Substitutions in an antibody Fv directed at an Aphanomyces core-binding domain

The starting design was an antibody Fv, made of heavy (HC) and light (LC) variable domains, modelled against a core-binding (CB) domain-containing protein from Aphanomyces. All binding outcomes here rest on computed assessments of predicted structures, and nothing was measured.

Target sequence: MTSRSSSTIEEARRNRISEDTRTGYASGINQVVKWAKLVYKNNLLRESSESACGYSLDLSEFSYNDFLEFLVWTVRNKPAIQPGTLSSYRSATKSLYKDHNLAIPDEFT

Starting design: VH: EVQLVESGGGLVQPGGSLRLSCAASGFTFRKSVMVWVRQAPGKGLEWVAFILPGADDTYYADTMKGRFTISRDNSKNTLYLQMNSLRAEDTAVYYCTRFQYSEPGNGVWGQGTLVTVSS VL: DIQMTQSPSSLSASVGDRVTITCSASSSVYAVYWYQQKPGKSPKPWIYRTSNLVSGVPSRFSGSGSGTDFTLTISSLQPEDFATYYCQHMDTDSLTFGQGTKVEIK

Residues are numbered sequentially along each chain, and those without an HC or LC label belong to the target. The Fv sat across two helical stretches. On the first, HC L52 lay against K34, K37 and L38, HC D57 formed a salt bridge with K37, and HC V33, HC F99 and LC M90 gathered around L38. On the second, LC Y30 rested on W73 and R76, and LC H89 hydrogen-bonded to N77. HC Y101 and LC T92 touched both stretches. This design served as the initial running best.

The first design combined HC Y101→R and HC S102→T in CDR-H3, and it ranked far lower than the start. The tyrosine had rested on V39 and W73, while the serine only grazed V39. The variant could not be placed reliably on the target. A charged arginine may suit this hydrophobic patch poorly, although the two substitutions were not separated.

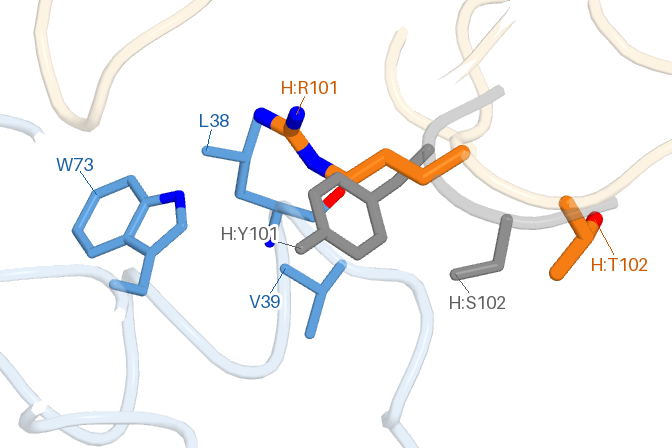
HC Y101→R and HC S102→T near L38, V39 and W73, with old side chains in gray, new ones in orange and target residues in blue. Throughout, dashed lines are the polar contacts of just the one model drawn; a bond that most other predictions lack is treated as absent in the text.

HC Y59→P, in CDR-H2, was predicted to improve binding and became the running best. The tyrosine had packed against K34 and hydrogen-bonded to it, whereas proline made no lasting contact. HC D57 gained packing and a salt bridge with K34, while LC H89 lost its hydrogen bond to N77. Removing the ring may have let the lysine reach a charged partner.

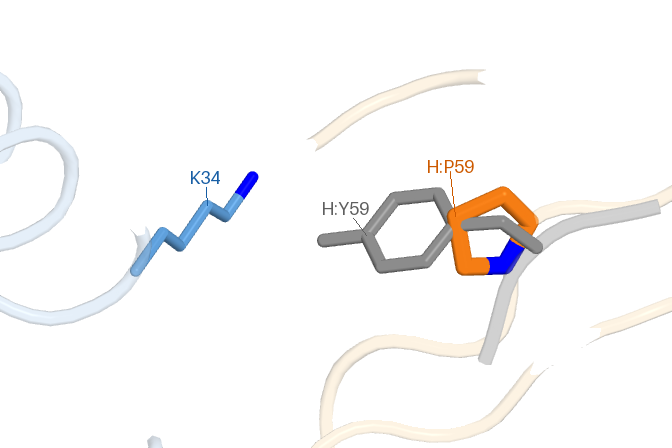
HC Y59→P beside K34.

The pairing of HC P53→K with LC D93→E ranked higher again, and both were carried forward. HC K53 kept the proline's contacts with K37, including a backbone hydrogen bond, and also reached Y55. In CDR-L3, the longer acid exchanged a salt bridge with K78 for one with K34. HC V33 and HC F99 gained backbone hydrogen bonds with Y40, while HC K31 lost its hold on Y40 and N42. The gain could not be assigned to either substitution alone.

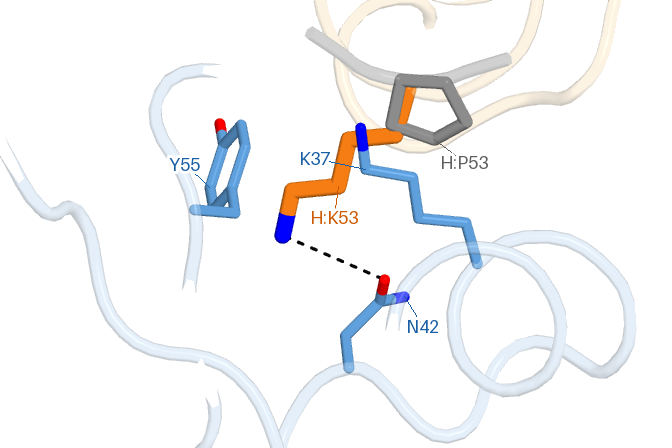
HC P53→K with K37, N42 and Y55.

With LC T92→H, the Fv was predicted to bind far worse than the running best. The threonine had been nestled among K34, L38 and W73, where the two helical stretches meet, and the variant had no dependable binding pose. The imidazole ring probably fitted this space poorly.

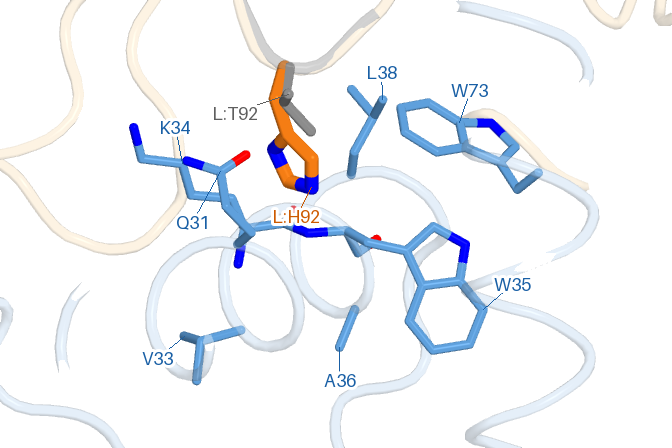
LC T92→H among Q31, K34, W35, L38 and W73.

The reversion HC K53→P, made together with LC S94→G, ranked about level with the running best and was not kept. Proline preserved the backbone hydrogen bond to K37 but gave up Y55, and neither residue at LC position 94 engaged the target steadily. HC V33 shifted from Y40 to L38, HC K31 regained Y40 and N42, and HC D56 left C53. The lysine's reach to Y55 therefore seemed dispensable, at least in this combination.

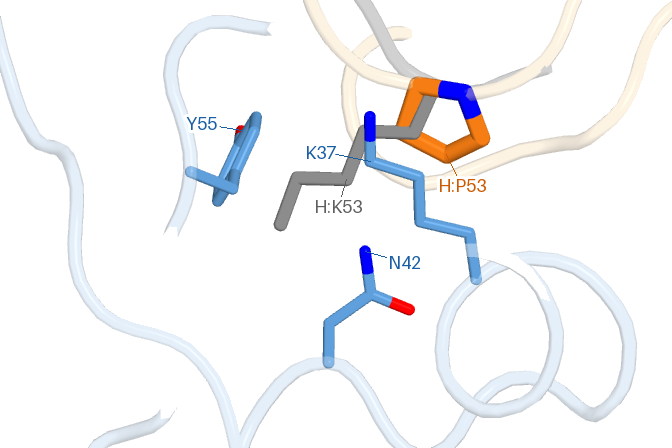
HC K53→P with K37, N42 and Y55.

HC L52→D was computed to be strongly unfavorable. Leucine had lain against K34, K37 and L38, and the aspartate variant yielded no trustworthy pose. An acid might seem suited to two lysines, but this position probably needed nonpolar contact with their hydrocarbon stems and with L38.

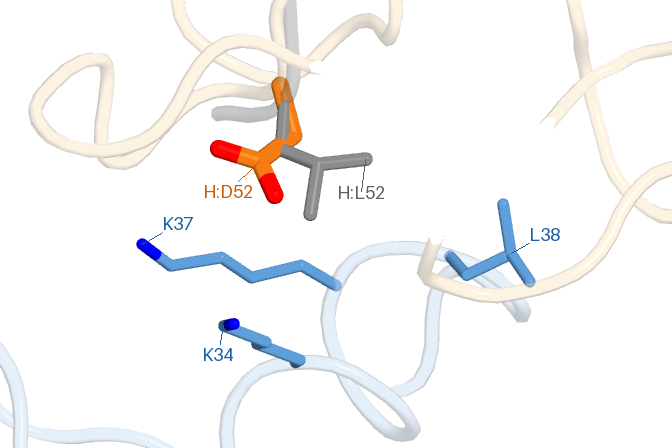
HC L52→D facing K34, K37 and L38.

A design carrying HC L52→I and HC D56→N ranked far below the running best. Its placement was uncertain, so nothing could be said about what replaced the leucine's helix contacts or the aspartate's packing on C53 in a target loop. Both changes were chemically modest, one moving a branch point and the other removing a charge, and this design could not distinguish their effects.

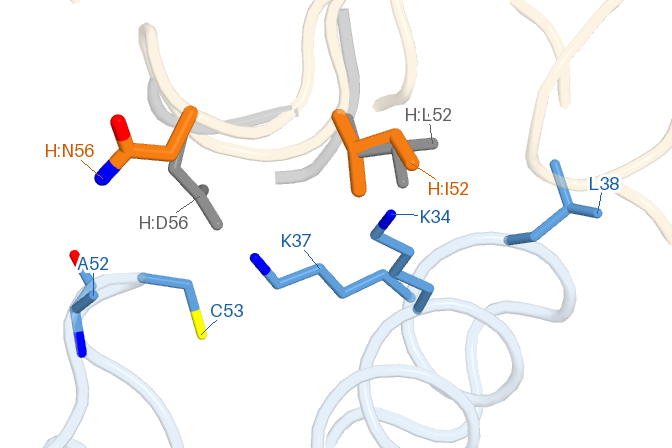
HC L52→I and HC D56→N near K34, K37, L38, A52 and C53.

Together, HC S32→L and HC Y101→F were predicted to impair binding severely. The serine, in CDR-H1, had only brushed Y40, and the tyrosine had lain on V39. No reliable complex emerged. Either the added bulk of leucine or the loss of the tyrosine hydroxyl could have been responsible.

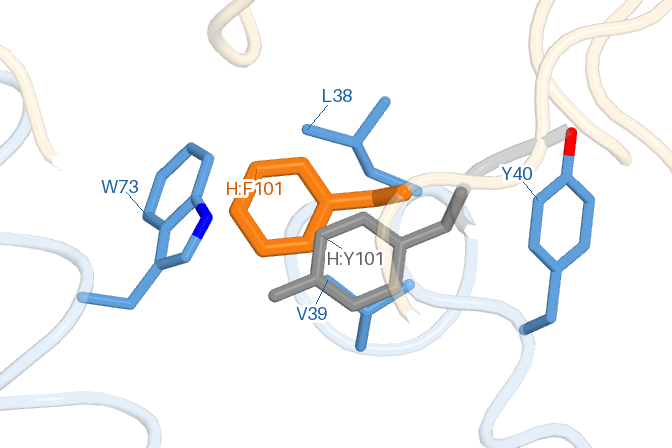
HC Y101→F with L38, V39, Y40 and W73.

HC D56→I with LC T92→F also ranked much lower. The original residues had touched C53 and the K34, L38 and W73 cluster, respectively, and the variant did not settle into a credible pose. Crowding by phenylalanine would agree with the histidine result, but replacing the aspartate may also have mattered.

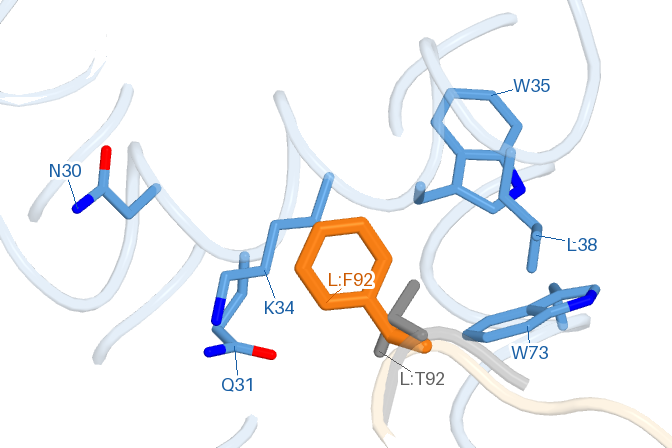
LC T92→F among Q31, K34, W35, L38 and W73.

The combination of HC K31→E and HC G105→V was computed to be favorable and became the running best. In CDR-H1, glutamate packed against N42, where lysine had made only glancing contact with Y40 and N42. Neither glycine nor valine at HC position 105 held a steady target contact. The charge reversal may have suited this lysine-rich surface, but an indirect effect of valine on CDR-H3 could not be excluded.

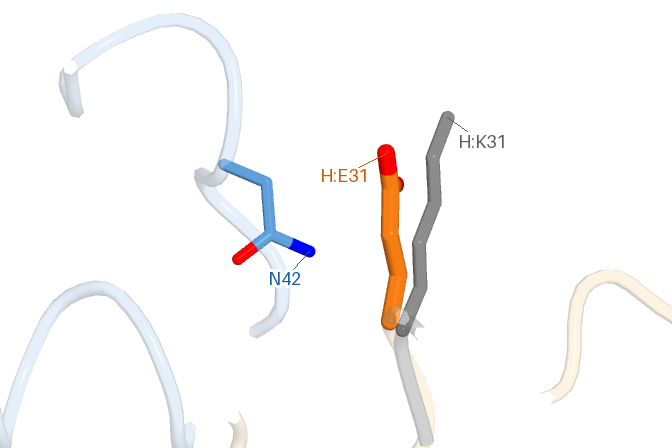
HC K31→E beside N42.

LC T92→S was predicted to weaken binding sharply. Serine kept the hydroxyl and removed only a methyl group from the residue touching K34, L38 and W73, yet the Fv could no longer be positioned with confidence. Since both smaller and larger residues had fared poorly, the site appeared to need threonine's particular branched shape.

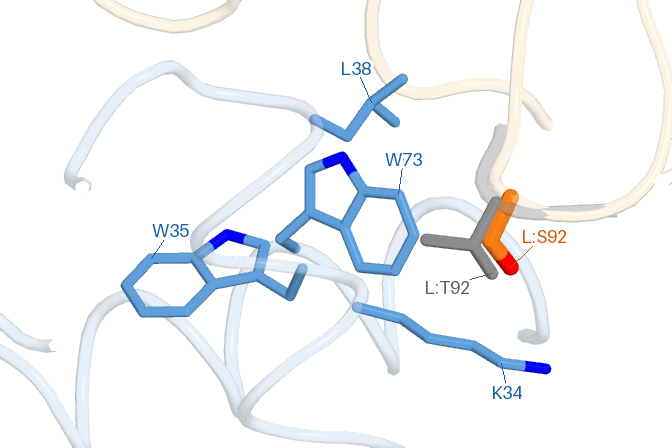
LC T92→S among K34, W35, L38 and W73.

After LC Y30→F, in CDR-L1, predicted binding was essentially unchanged, and the running best stood. Phenylalanine retained the packing on W73 and R76 and the backbone hydrogen bond to N77, adding another to R76. The tyrosine hydroxyl apparently contributed little.

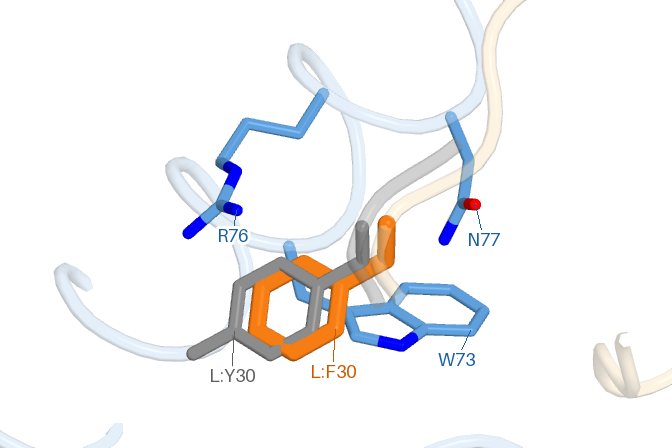
LC Y30→F against W73, R76 and N77.

HC E31→D made no clear difference to the ranking, so glutamate stayed. Both acids packed against N42, suggesting that side-chain length mattered little at this edge of the interface.

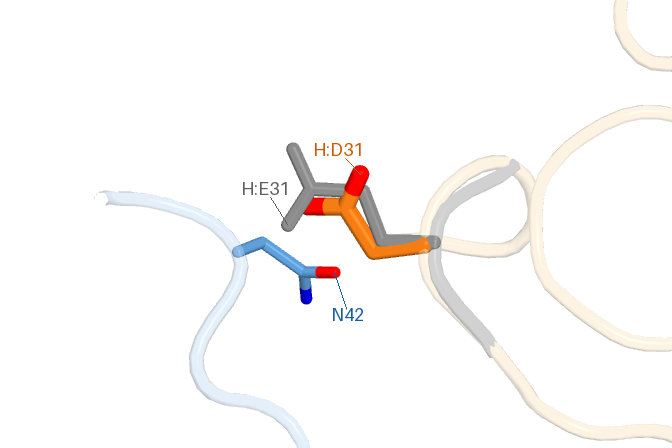
HC E31→D beside N42.

On its own, HC D56→N was computed to be highly unfavorable. The aspartate had packed on C53, and the amide variant had no well-defined pose. That contact did not explain so large an effect, though the charge may have supported the CDR-H2 conformation or attraction to the basic surface. This substitution could account for the earlier result with HC L52→I, leaving the effect of isoleucine unresolved.

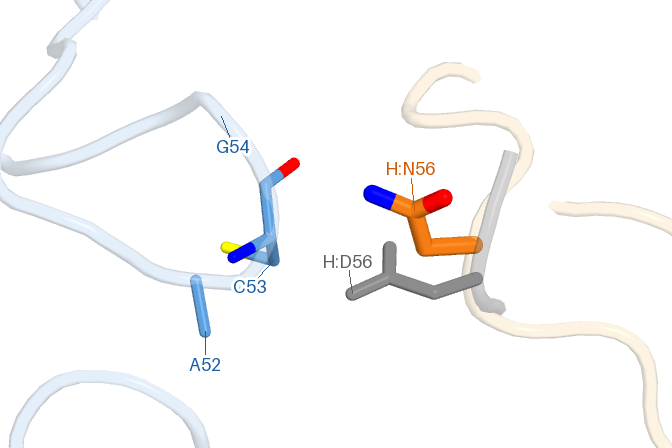
HC D56→N near A52, C53 and G54.

The design with HC Y101→M and LC Y30→F ranked lower than the running best. Methionine kept contact with V39 and added L38, while phenylalanine reproduced the tyrosine's contacts with W73, R76 and N77. Because LC Y30→F alone had been neutral, methionine was the likelier cause. Its flexible chain may have been a poor replacement for the tyrosine ring, despite touching more of the target.

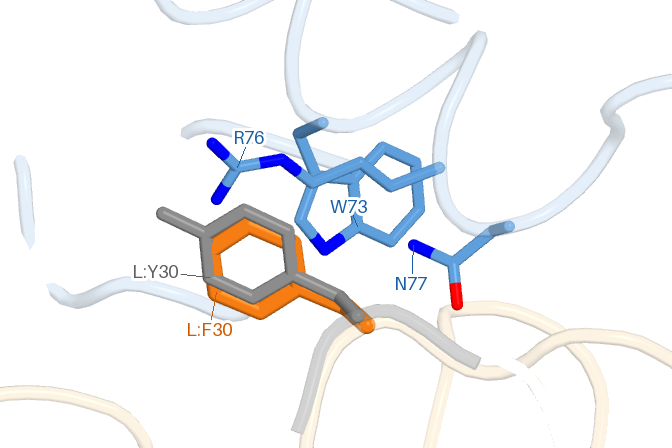
LC Y30→F with W73, R76 and N77.

HC F99→I combined with LC T92→D was predicted to bind much worse. The phenylalanine had covered L38 and made a backbone hydrogen bond with Y40, and the variant's position on the target was uncertain. Placing a charge against L38 and W73, where threonine had been, was plausibly costly, so the design said little about HC position 99 itself.

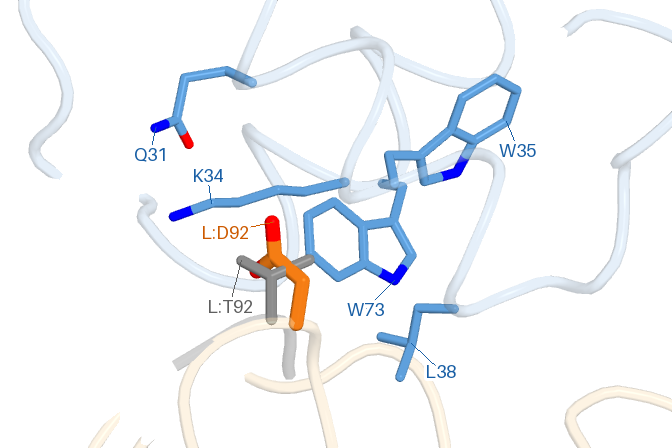
LC T92→D among Q31, K34, W35, L38 and W73.

LC Y30→D ranked higher and was adopted as the running best. Aspartate gave up the ring's contact with W73 but packed against R76 and N77, made backbone hydrogen bonds with both, and formed a further hydrogen bond to N77. A small polar acid seemed to suit this helix end better than either aromatic residue, perhaps helped by the nearby positive charge of R76.

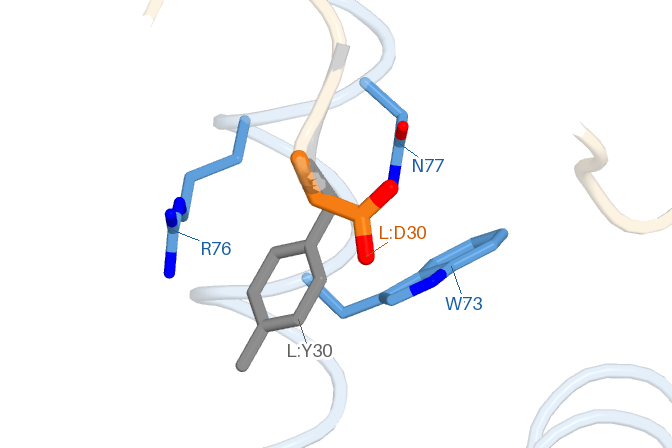
LC Y30→D with W73, R76 and N77.

That design was the best overall, ranking far above the start with a confidently predicted interface. It carried HC K31→E, HC P53→K, HC Y59→P, HC G105→V, LC Y30→D and LC D93→E.

Final design: VH: EVQLVESGGGLVQPGGSLRLSCAASGFTFRESVMVWVRQAPGKGLEWVAFILKGADDTPYADTMKGRFTISRDNSKNTLYLQMNSLRAEDTAVYYCTRFQYSEPVNGVWGQGTLVTVSS VL: DIQMTQSPSSLSASVGDRVTITCSASSSVDAVYWYQQKPGKSPKPWIYRTSNLVSGVPSRFSGSGSGTDFTLTISSLQPEDFATYYCQHMDTESLTFGQGTKVEIK

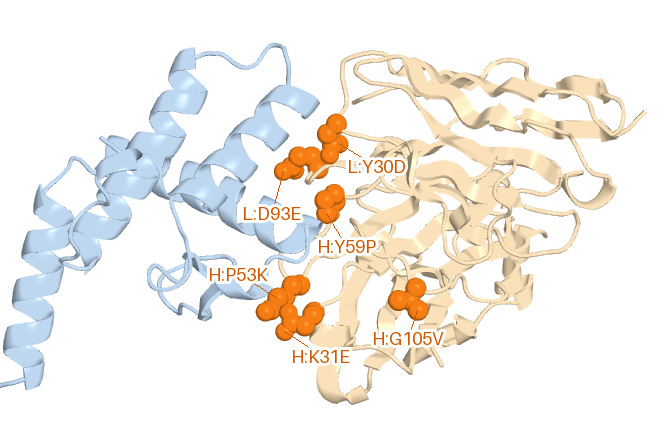
The final complex, with the target in pale blue, the Fv in pale orange and side chains that differ from the start as orange spheres.

The predictions favored a closely fitted, largely nonpolar center on this target. That meant threonine at LC 92 among K34, L38 and W73, and leucine at HC 52 along K34 and K37. HC F99 and LC M90 covered L38 and HC Y101 covered V39, although none of these three was varied alone. Around the center, the preferred designs carried acids: HC D57 paired with K37, LC E93 with K34, LC D30 beside R76 and N77, HC D56 against C53, and either acid at HC 31 near N42. At HC 59, proline was favored over a tyrosine that occupied K34. The predictions argued against enlarging or trimming LC T92, placing a charge at HC 52, neutralizing HC D56 and, less certainly, replacing HC Y101.